Side-chain swaps in a minibinder against a DUF995 protein

The target is a DUF995 domain-containing protein from Enterobacterales.

Target sequence: MLSLKFFRFLIISVVLSSTQLMASTEKPVKGRFVITQKGETLNDGSRESITWLFNIDGNGGGALKNSSWHAFFTCDGVYKITQDSGQLEFMWDRNANPKKVCYTPSPQFIMKKENGHWLIKSKLFPWGDGGWEQIEKITEN

Starting minibinder sequence: MSEEEYQAKLKLAEAYQKTFEEVKKKTGISFFKFNRRAERAARKAGAKTEKEAFEAFLKDLEKD

The two are predicted to dock like this:
Amino acid sequence: MLSLKFFRFLIISVVLSSTQLMASTEKPVKGRFVITQKGETLNDGSRESITWLFNIDGNGGGALKNSSWHAFFTCDGVYKITQDSGQLEFMWDRNANPKKVCYTPSPQFIMKKENGHWLIKSKLFPWGDGGWEQIEKITEN
Amino acid sequence: MSEEEYQAKLKLAEAYQKTFEEVKKKTGISFFKFNRRAERAARKAGAKTEKEAFEAFLKDLEKD
């Protein structure tokens, strides 16, 4: 009759071996990313737009600059960025922005790569409905 | 800034977002047009704070 102690020892060993953290071995995402959102065509044929430039440093941080149009409630500034399972979350870094307030709850932006394309989602204006939109990585020499 | 000031600014932003969602549902207005109207109302009123700017905008919306 095999001892229950041997059976329990084997189960504990297997559980401990299988609980190794599936730590992400993903390459950190790094670079500059740009998305332009266009508004209505004005009477002179021009179109209002907002351009969002994200600079992701590959070391858990990044910055947003909105360079084309200013709303009351922008969240330009410094973010902490976490990356897990191919998805990035942008968390407003209050301490790194001592003179600014971001009015949208964290995560303000979520990015992922899907089918060879970068996608971004936000509840911040003007995304409104929180749908995925395509964002372009800037190619730099 | 203080925590109290920070939370007050968050409440203003939430109110602005809720106002947009309500007006969009009723009128179909775009974010760009909505925000442009808000900025114009604040400028015309000479608003110096975000609260004053939002109050001016609400008054402008009542004209509809």

All structures here are computed, and each change in binding reflects how a prediction model rates the interface rather than anything measured.

The first design is Met1→Trp/Glu3→Lys/Arg36→Met. In the starting binder, our initial parent sequence, Met1 rests on target Val101, while Glu3 in helix 1 and Arg36 in helix 2 form salt bridges with target Arg94 and Glu48, respectively. Predicted binding is weaker, and the swaps are dropped. The model cannot place this binder reliably, so there are no new contacts to read. Lys3 may repel the positively charged Arg94, but the three swaps cannot be judged separately.

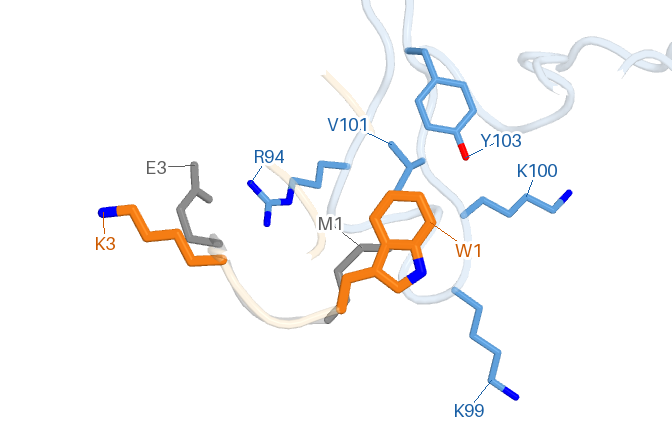
Met1→Trp/Glu3→Lys overlaid on the parent's pose near target Arg94 and Val101, with old side chains gray, new ones orange and target residues blue. Only one of the repeated predictions is pictured each time, with dashes for its possible hydrogen bonds; a bond that most other predictions lack is treated as absent in the text.

Next comes Glu3→Trp/Ala13→Met, both in helix 1. Glu3 pairs with target Arg94, and the small Ala13 fits against target Phe73 and Tyr103. The pair is predicted to diminish binding and is set aside. Again no dependable complex emerges. Tryptophan cannot replace a salt bridge, and methionine may be too large for the space beside the two rings; either could be responsible.

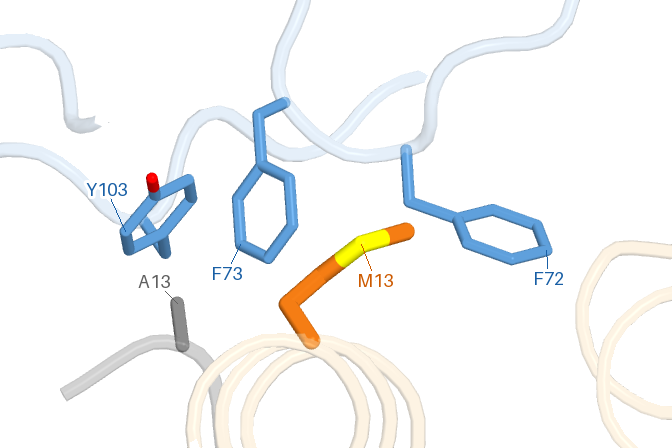
Ala13→Met beside target Phe72, Phe73 and Tyr103.

Asn35→Tyr changes a helix 2 residue that lies against target Ala71. Predicted binding is about the same, so the parent sequence stands. The tyrosine contacts target Trp69 and Phe73 instead, binder Phe31 exchanges target Trp69 for Ile50, and binder Phe34 reaches target Phe125. The added ring seems to redistribute packing without a net gain.

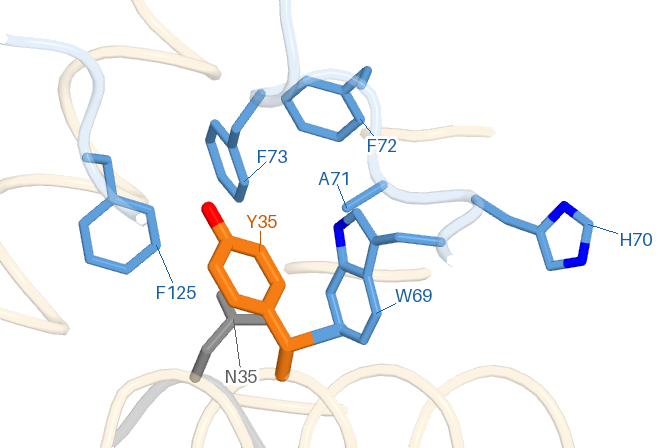
Asn35→Tyr among target Trp69, Ala71, Phe73 and Phe125.

Arg36→Asp reverses the charge of the binder residue that pairs with target Glu48. This leaves predicted binding essentially unchanged, and Arg36 stays. Asp36 has no lasting contact with the target, and binder Met1 leaves target Val101. The salt bridge apparently contributes little, as is common when water competes for the charges.

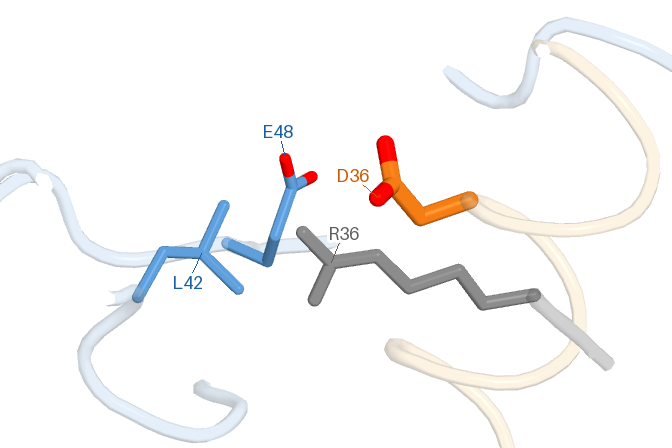
Arg36→Asp near target Leu42 and Glu48.

Arg36→Ala cuts the same partner of target Glu48 down to a methyl group. Predicted binding again holds level, and the swap is not adopted. Ala36 makes no stable contact, while packing shifts elsewhere: binder Lys33 meets target Leu42, for example, and binder Phe31 moves from target Trp69 to Phe73. Two quite different replacements now suggest that this salt bridge is dispensable.

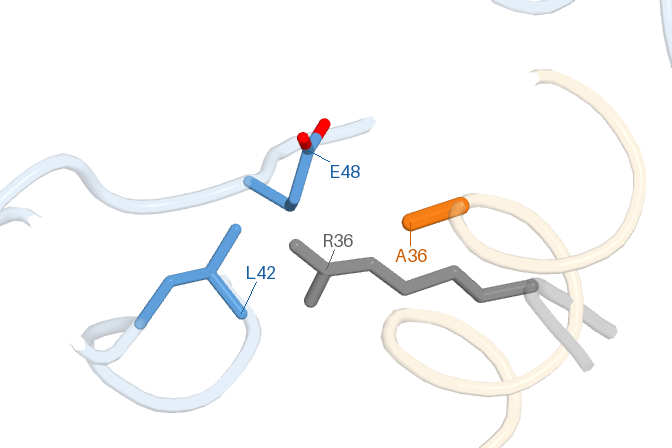
Arg36→Ala near target Leu42 and Glu48.

Lys9→Gly removes a helix 1 side chain that lies across target Val101 and Tyr103. There is no appreciable change in predicted binding, and the parent sequence keeps its lysine. Gly9 only grazes Val101. Since even glycine, which tends to destabilize helices, is tolerated, the lysine's packing is probably of minor value.

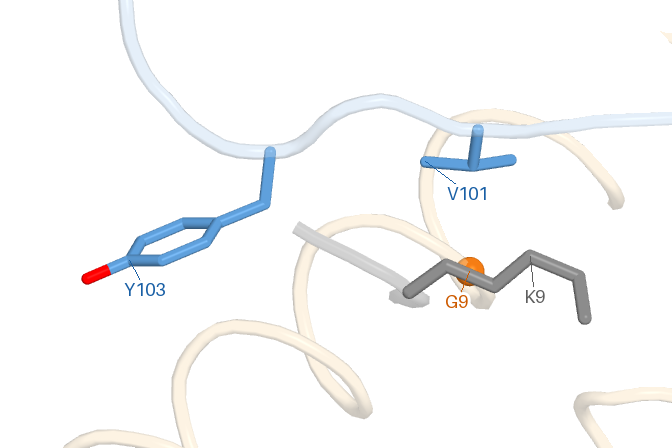
Lys9→Gly beside target Val101 and Tyr103.

In helix 3, Glu50→Ser shortens a residue that hydrogen bonds to target Tyr103. The design is predicted to bind about as well as the parent sequence and does not replace it. Ser50 loses the bond and just brushes target Phe72, and binder Met1 slips off target Val101. This polar contact also looks nonessential.

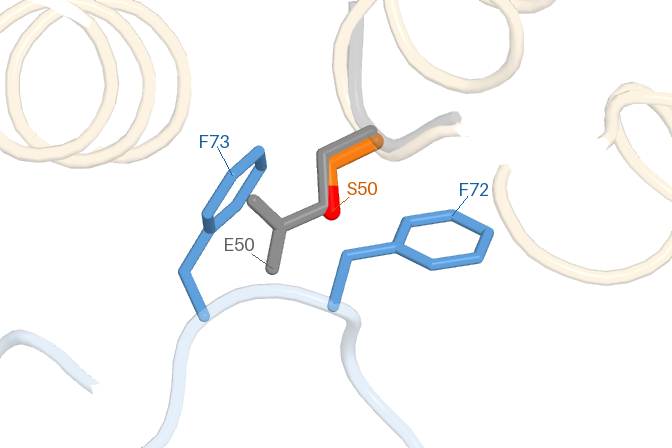
Glu50→Ser near target Phe72 and Phe73, with the old binder overlaid on the new pose.

Glu3→Leu/Tyr6→Trp/Tyr16→Gln alters three positions along helix 1. Glu3 pairs with target Arg94, Tyr6 leans on target Arg94 and Val101, and Tyr16 meets target Phe73 and Phe125. Together the swaps are predicted to diminish binding, so none is kept. The binder's placement becomes uncertain. Crowding at position 6 or the lost ring at 16 could matter. Notice also that all three designs lacking Glu3 have lost ground, although none changes it alone.

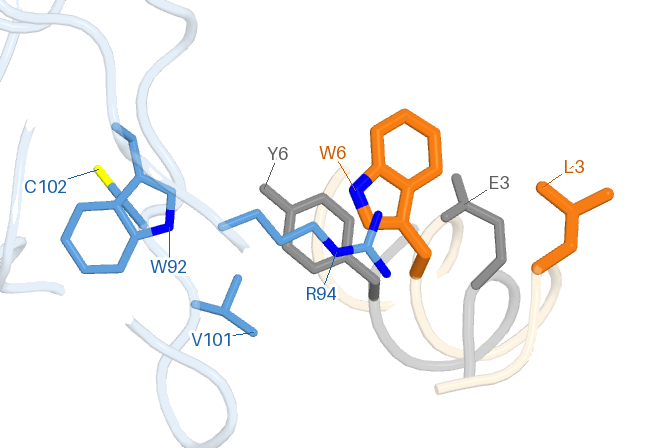
Glu3→Leu/Tyr6→Trp overlaid on the parent's pose near target Trp92, Arg94 and Val101.

Now consider Phe32→Asn/Asn35→Gln/Glu50→Pro. Phe32, in helix 2, nestles among target Lys38, Gly39, Glu48, Ser49 and Ile50; Asn35 touches target Ala71, and Glu50 bonds to target Tyr103. The result is weaker predicted binding, and the parent sequence remains. No trustworthy arrangement of the two proteins is found. A small, polar asparagine probably fills the Phe32 site poorly, but proline could also disturb helix 3, and a role for Gln35 cannot be excluded.

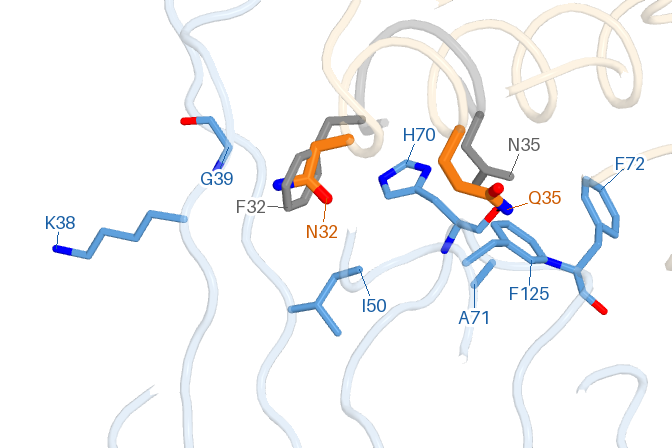
Phe32→Asn/Asn35→Gln with target Lys38, Gly39, Ile50 and Ala71.

Ala38→Val enlarges a helix 2 residue that has no consistent contact with the target. The swap is predicted to boost binding, and this design becomes the parent sequence. Val38 has no consistent contact here either. Elsewhere, binder Phe31 trades target Trp69 for Ile50 and Ala71, and binder Met1 leaves target Val101. The contacts do not clearly explain the gain; perhaps the extra bulk adjusts how the helices sit.

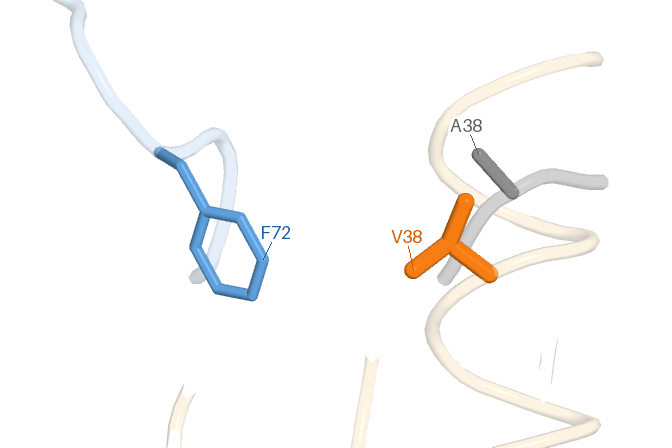
Ala38→Val near target Phe72.

Gln17→Phe puts a ring in helix 1 where glutamine lies against target Tyr103 and Phe125. Predicted binding is stronger, and Phe17 is carried forward. It keeps both neighbors and adds target Phe73. Among other shifts, binder Glu21 gains contact with Phe125 as binder Tyr16 loses it. A flat, nonpolar ring probably suits this aromatic cluster better than an amide, which gives up favorable interactions with water when buried.

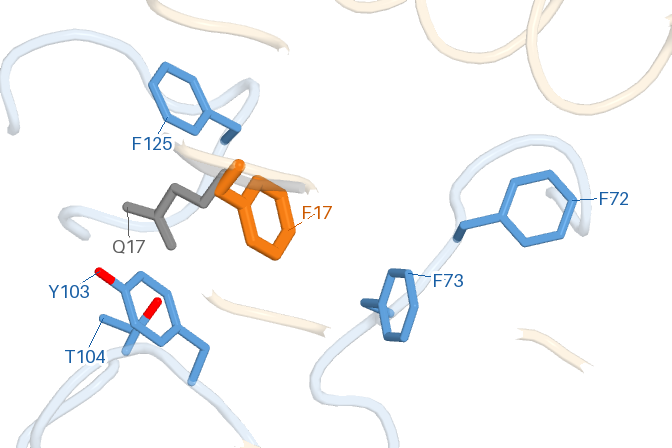
Gln17→Phe among target Phe73, Tyr103 and Phe125.

Phe17→Ile offers the same cluster, target Phe73, Tyr103 and Phe125, a branched aliphatic side chain. With isoleucine, predicted binding is weaker, so Phe17 stays. Ile17 still touches all three rings, but binder Glu21 loses Phe125, and binder Val38 loses a contact it has by now made with target Phe72. New contacts from binder Met1 and Glu50 evidently do not compensate. Being hydrophobic seems insufficient here, and the ring's size and shape probably count.

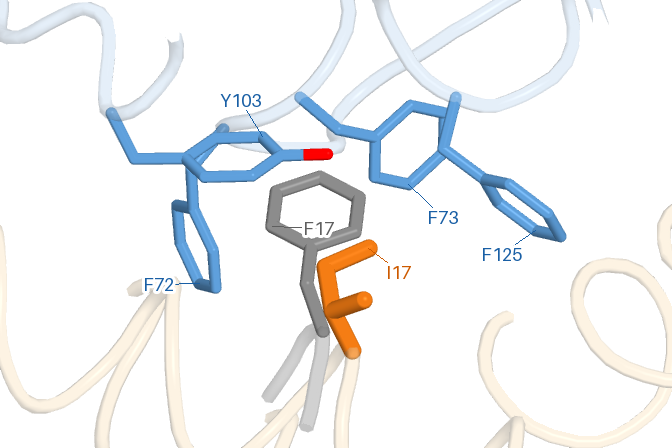
Phe17→Ile among target Phe73, Tyr103 and Phe125.

Met1→Ile changes the binder's N-terminus. In the current parent sequence, Met1 lies along target Lys99 and Lys100 and shares a backbone hydrogen bond with target Pro98. This is predicted to diminish binding, and methionine is retained. Ile1 keeps only a glancing contact with Pro98. A flexible, unbranched side chain may follow this target loop more easily than one that branches next to the backbone.

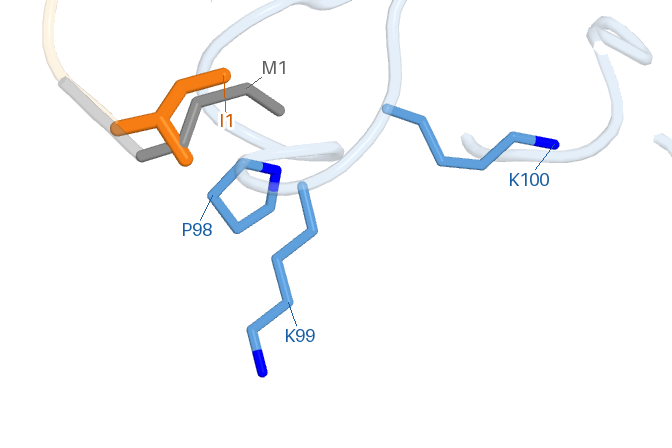
Met1→Ile beside target Pro98, Lys99 and Lys100.

Tyr16→Phe/Glu21→Gln removes a hydroxyl and a charge from helix 1. Tyr16 sits against target Phe72 and Phe73, and Glu21 against target Phe125. Stronger predicted binding makes this the new parent sequence. Both positions keep their partners, while binder Glu50 gains a hydrogen bond to the backbone of target Phe73 and binder Lys33 leaves target Glu40. Less polar side chains may be cheaper to bury against phenylalanines, although neither swap can be credited alone.

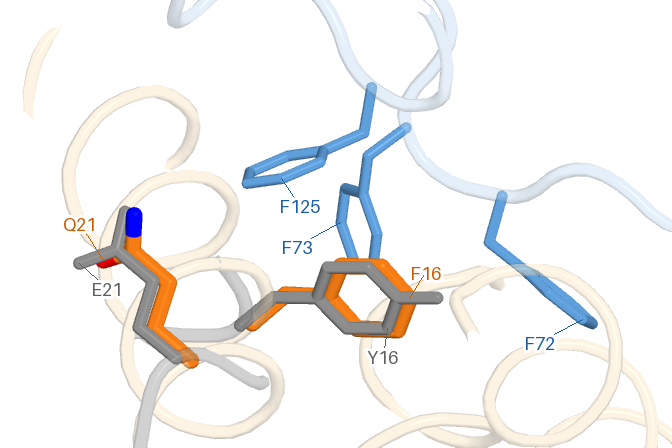
Tyr16→Phe/Glu21→Gln with target Phe72, Phe73 and Phe125.

In Glu14→Lys/Lys24→Glu/Glu39→His, the first two swaps fall in helix 1, where Glu14 touches target Tyr103 and Lys24 has no regular target partner. Glu39, in helix 2, rests on target His70 and Phe72. The combination is predicted to boost binding, and all three swaps enter the parent sequence. His39 keeps that packing and adds a hydrogen bond to the His70 backbone, whereas Lys14 only skims Tyr103 and Glu24 remains unengaged. Binder Leu10 and Lys33 regain target Tyr103 and Glu40, respectively, and binder Asn35 loses a bond to the target Phe72 backbone. The histidine's new bond is a plausible explanation, but its effect is not isolated.

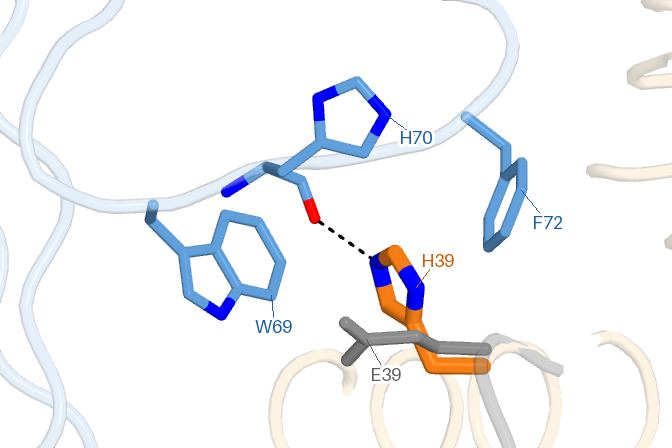
Glu39→His beside target Trp69, His70 and Phe72.

Phe17→Gln/His39→Glu restores two starting residues. Phe17 contacts target Phe73, Tyr103 and Phe125, while His39 engages target His70 and Phe72. Predicted binding is far weaker, and the design is discarded. Gln17 no longer reaches Phe73, and Glu39 has no stable target contact. Binder Ala13 also loses Phe73, and binder Phe32 loses target Trp69. Both helices appear to loosen their hold, though this design cannot apportion the loss between the swaps.

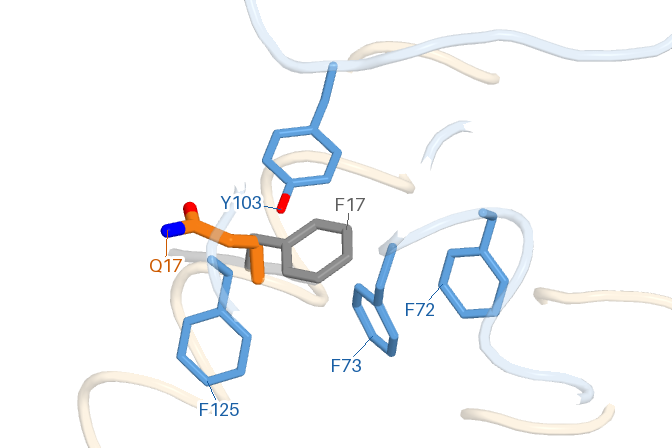
Phe17→Gln with target Phe72, Phe73, Tyr103 and Phe125.

Leu10→Lys/Phe31→Leu changes two hydrophobic contacts. Leu10 in helix 1 touches target Tyr103, and Phe31 in helix 2 sits among target Trp69, Phe125 and Pro126. These swaps are predicted to diminish binding greatly, and neither is kept. The model no longer settles on a credible complex. Leucine may fail to fill the ring's place, lysine may bring an unwelcome charge to a nonpolar contact, or both.

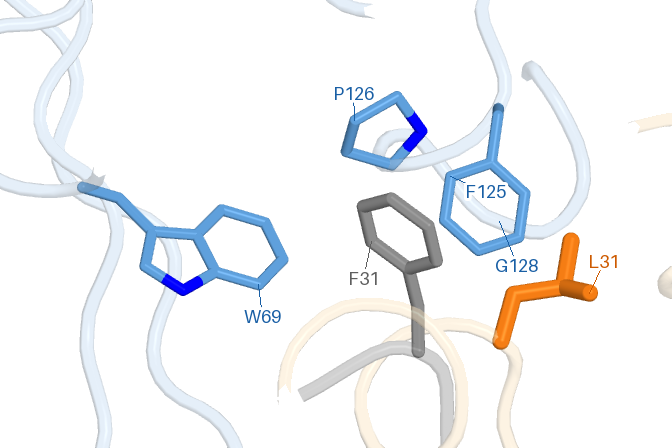
Phe31→Leu among target Trp69, Phe125 and Pro126.

Phe17→Gln on its own replaces the ring lying against target Phe73, Tyr103 and Phe125, leaving binder His39 in place. Predicted binding is much weaker, so the parent sequence stands. Gln17 keeps Tyr103 and Phe125 but loses Phe73, and binder Lys33 leaves target Glu40. This one swap is enough for a large loss, which supports the idea that a ring at position 17 ties the aromatic cluster to the binder.

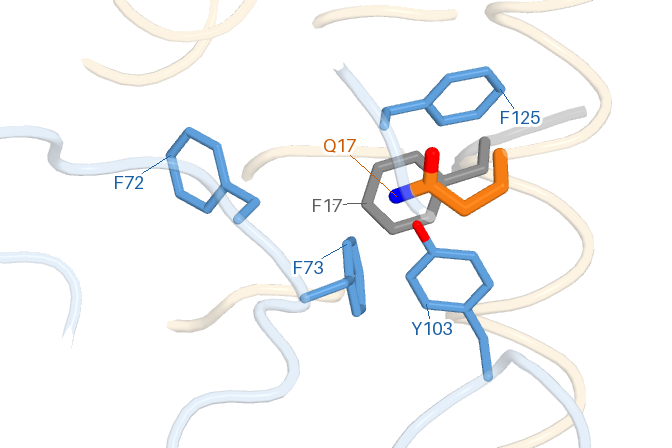
Phe17→Gln among target Phe73, Tyr103 and Phe125.

The best design overall carries Glu14→Lys/Tyr16→Phe/Gln17→Phe/Glu21→Gln/Lys24→Glu/Ala38→Val/Glu39→His, and its predicted binding is far stronger than that of the starting binder, with a confidently modelled interface.

Final sequence: MSEEEYQAKLKLAKAFFKTFQEVEKKTGISFFKFNRRVHRAARKAGAKTEKEAFEAFLKDLEKD

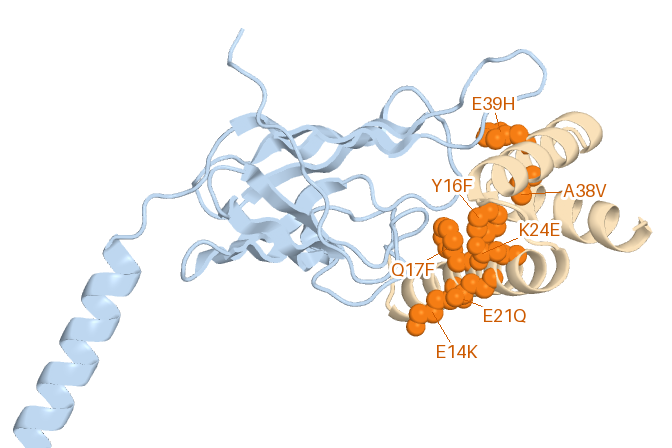
The whole final complex, with the target pale blue, the binder pale orange and side chains that differ from the start as orange spheres.

Against this target, the predictions chiefly favor nonpolar, aromatic packing on the surface formed by target Trp69, Phe72, Phe73, Tyr103 and Phe125. The clearest case is binder position 17, where phenylalanine outperforms both isoleucine and glutamine. Binder Leu10, Phe16, Phe20 and Phe31 extend that packing, Ala13 fits closely against target Phe73, and binder Phe32 fills the adjoining site by target Gly39 and Ile50. Support for these comes only from contacts or combined swaps. Single swaps favor valine over alanine at 38, which ends up against target Phe72, and methionine over isoleucine at 1.

Among polar contacts, the predictions tentatively favor an acidic residue at binder position 3, opposite target Arg94, and a histidine at 39 that bonds to the backbone of target His70. Binder positions 9, 35, 36 and 50 tolerate the single swaps tried in the starting design. The changes to avoid are loss of the ring at 17 and isoleucine at 1, and, less certainly, smaller side chains at 31 or 32, added bulk at 6 or 13, a charge at 10, and removal of the acid at 3 or the ring at 16.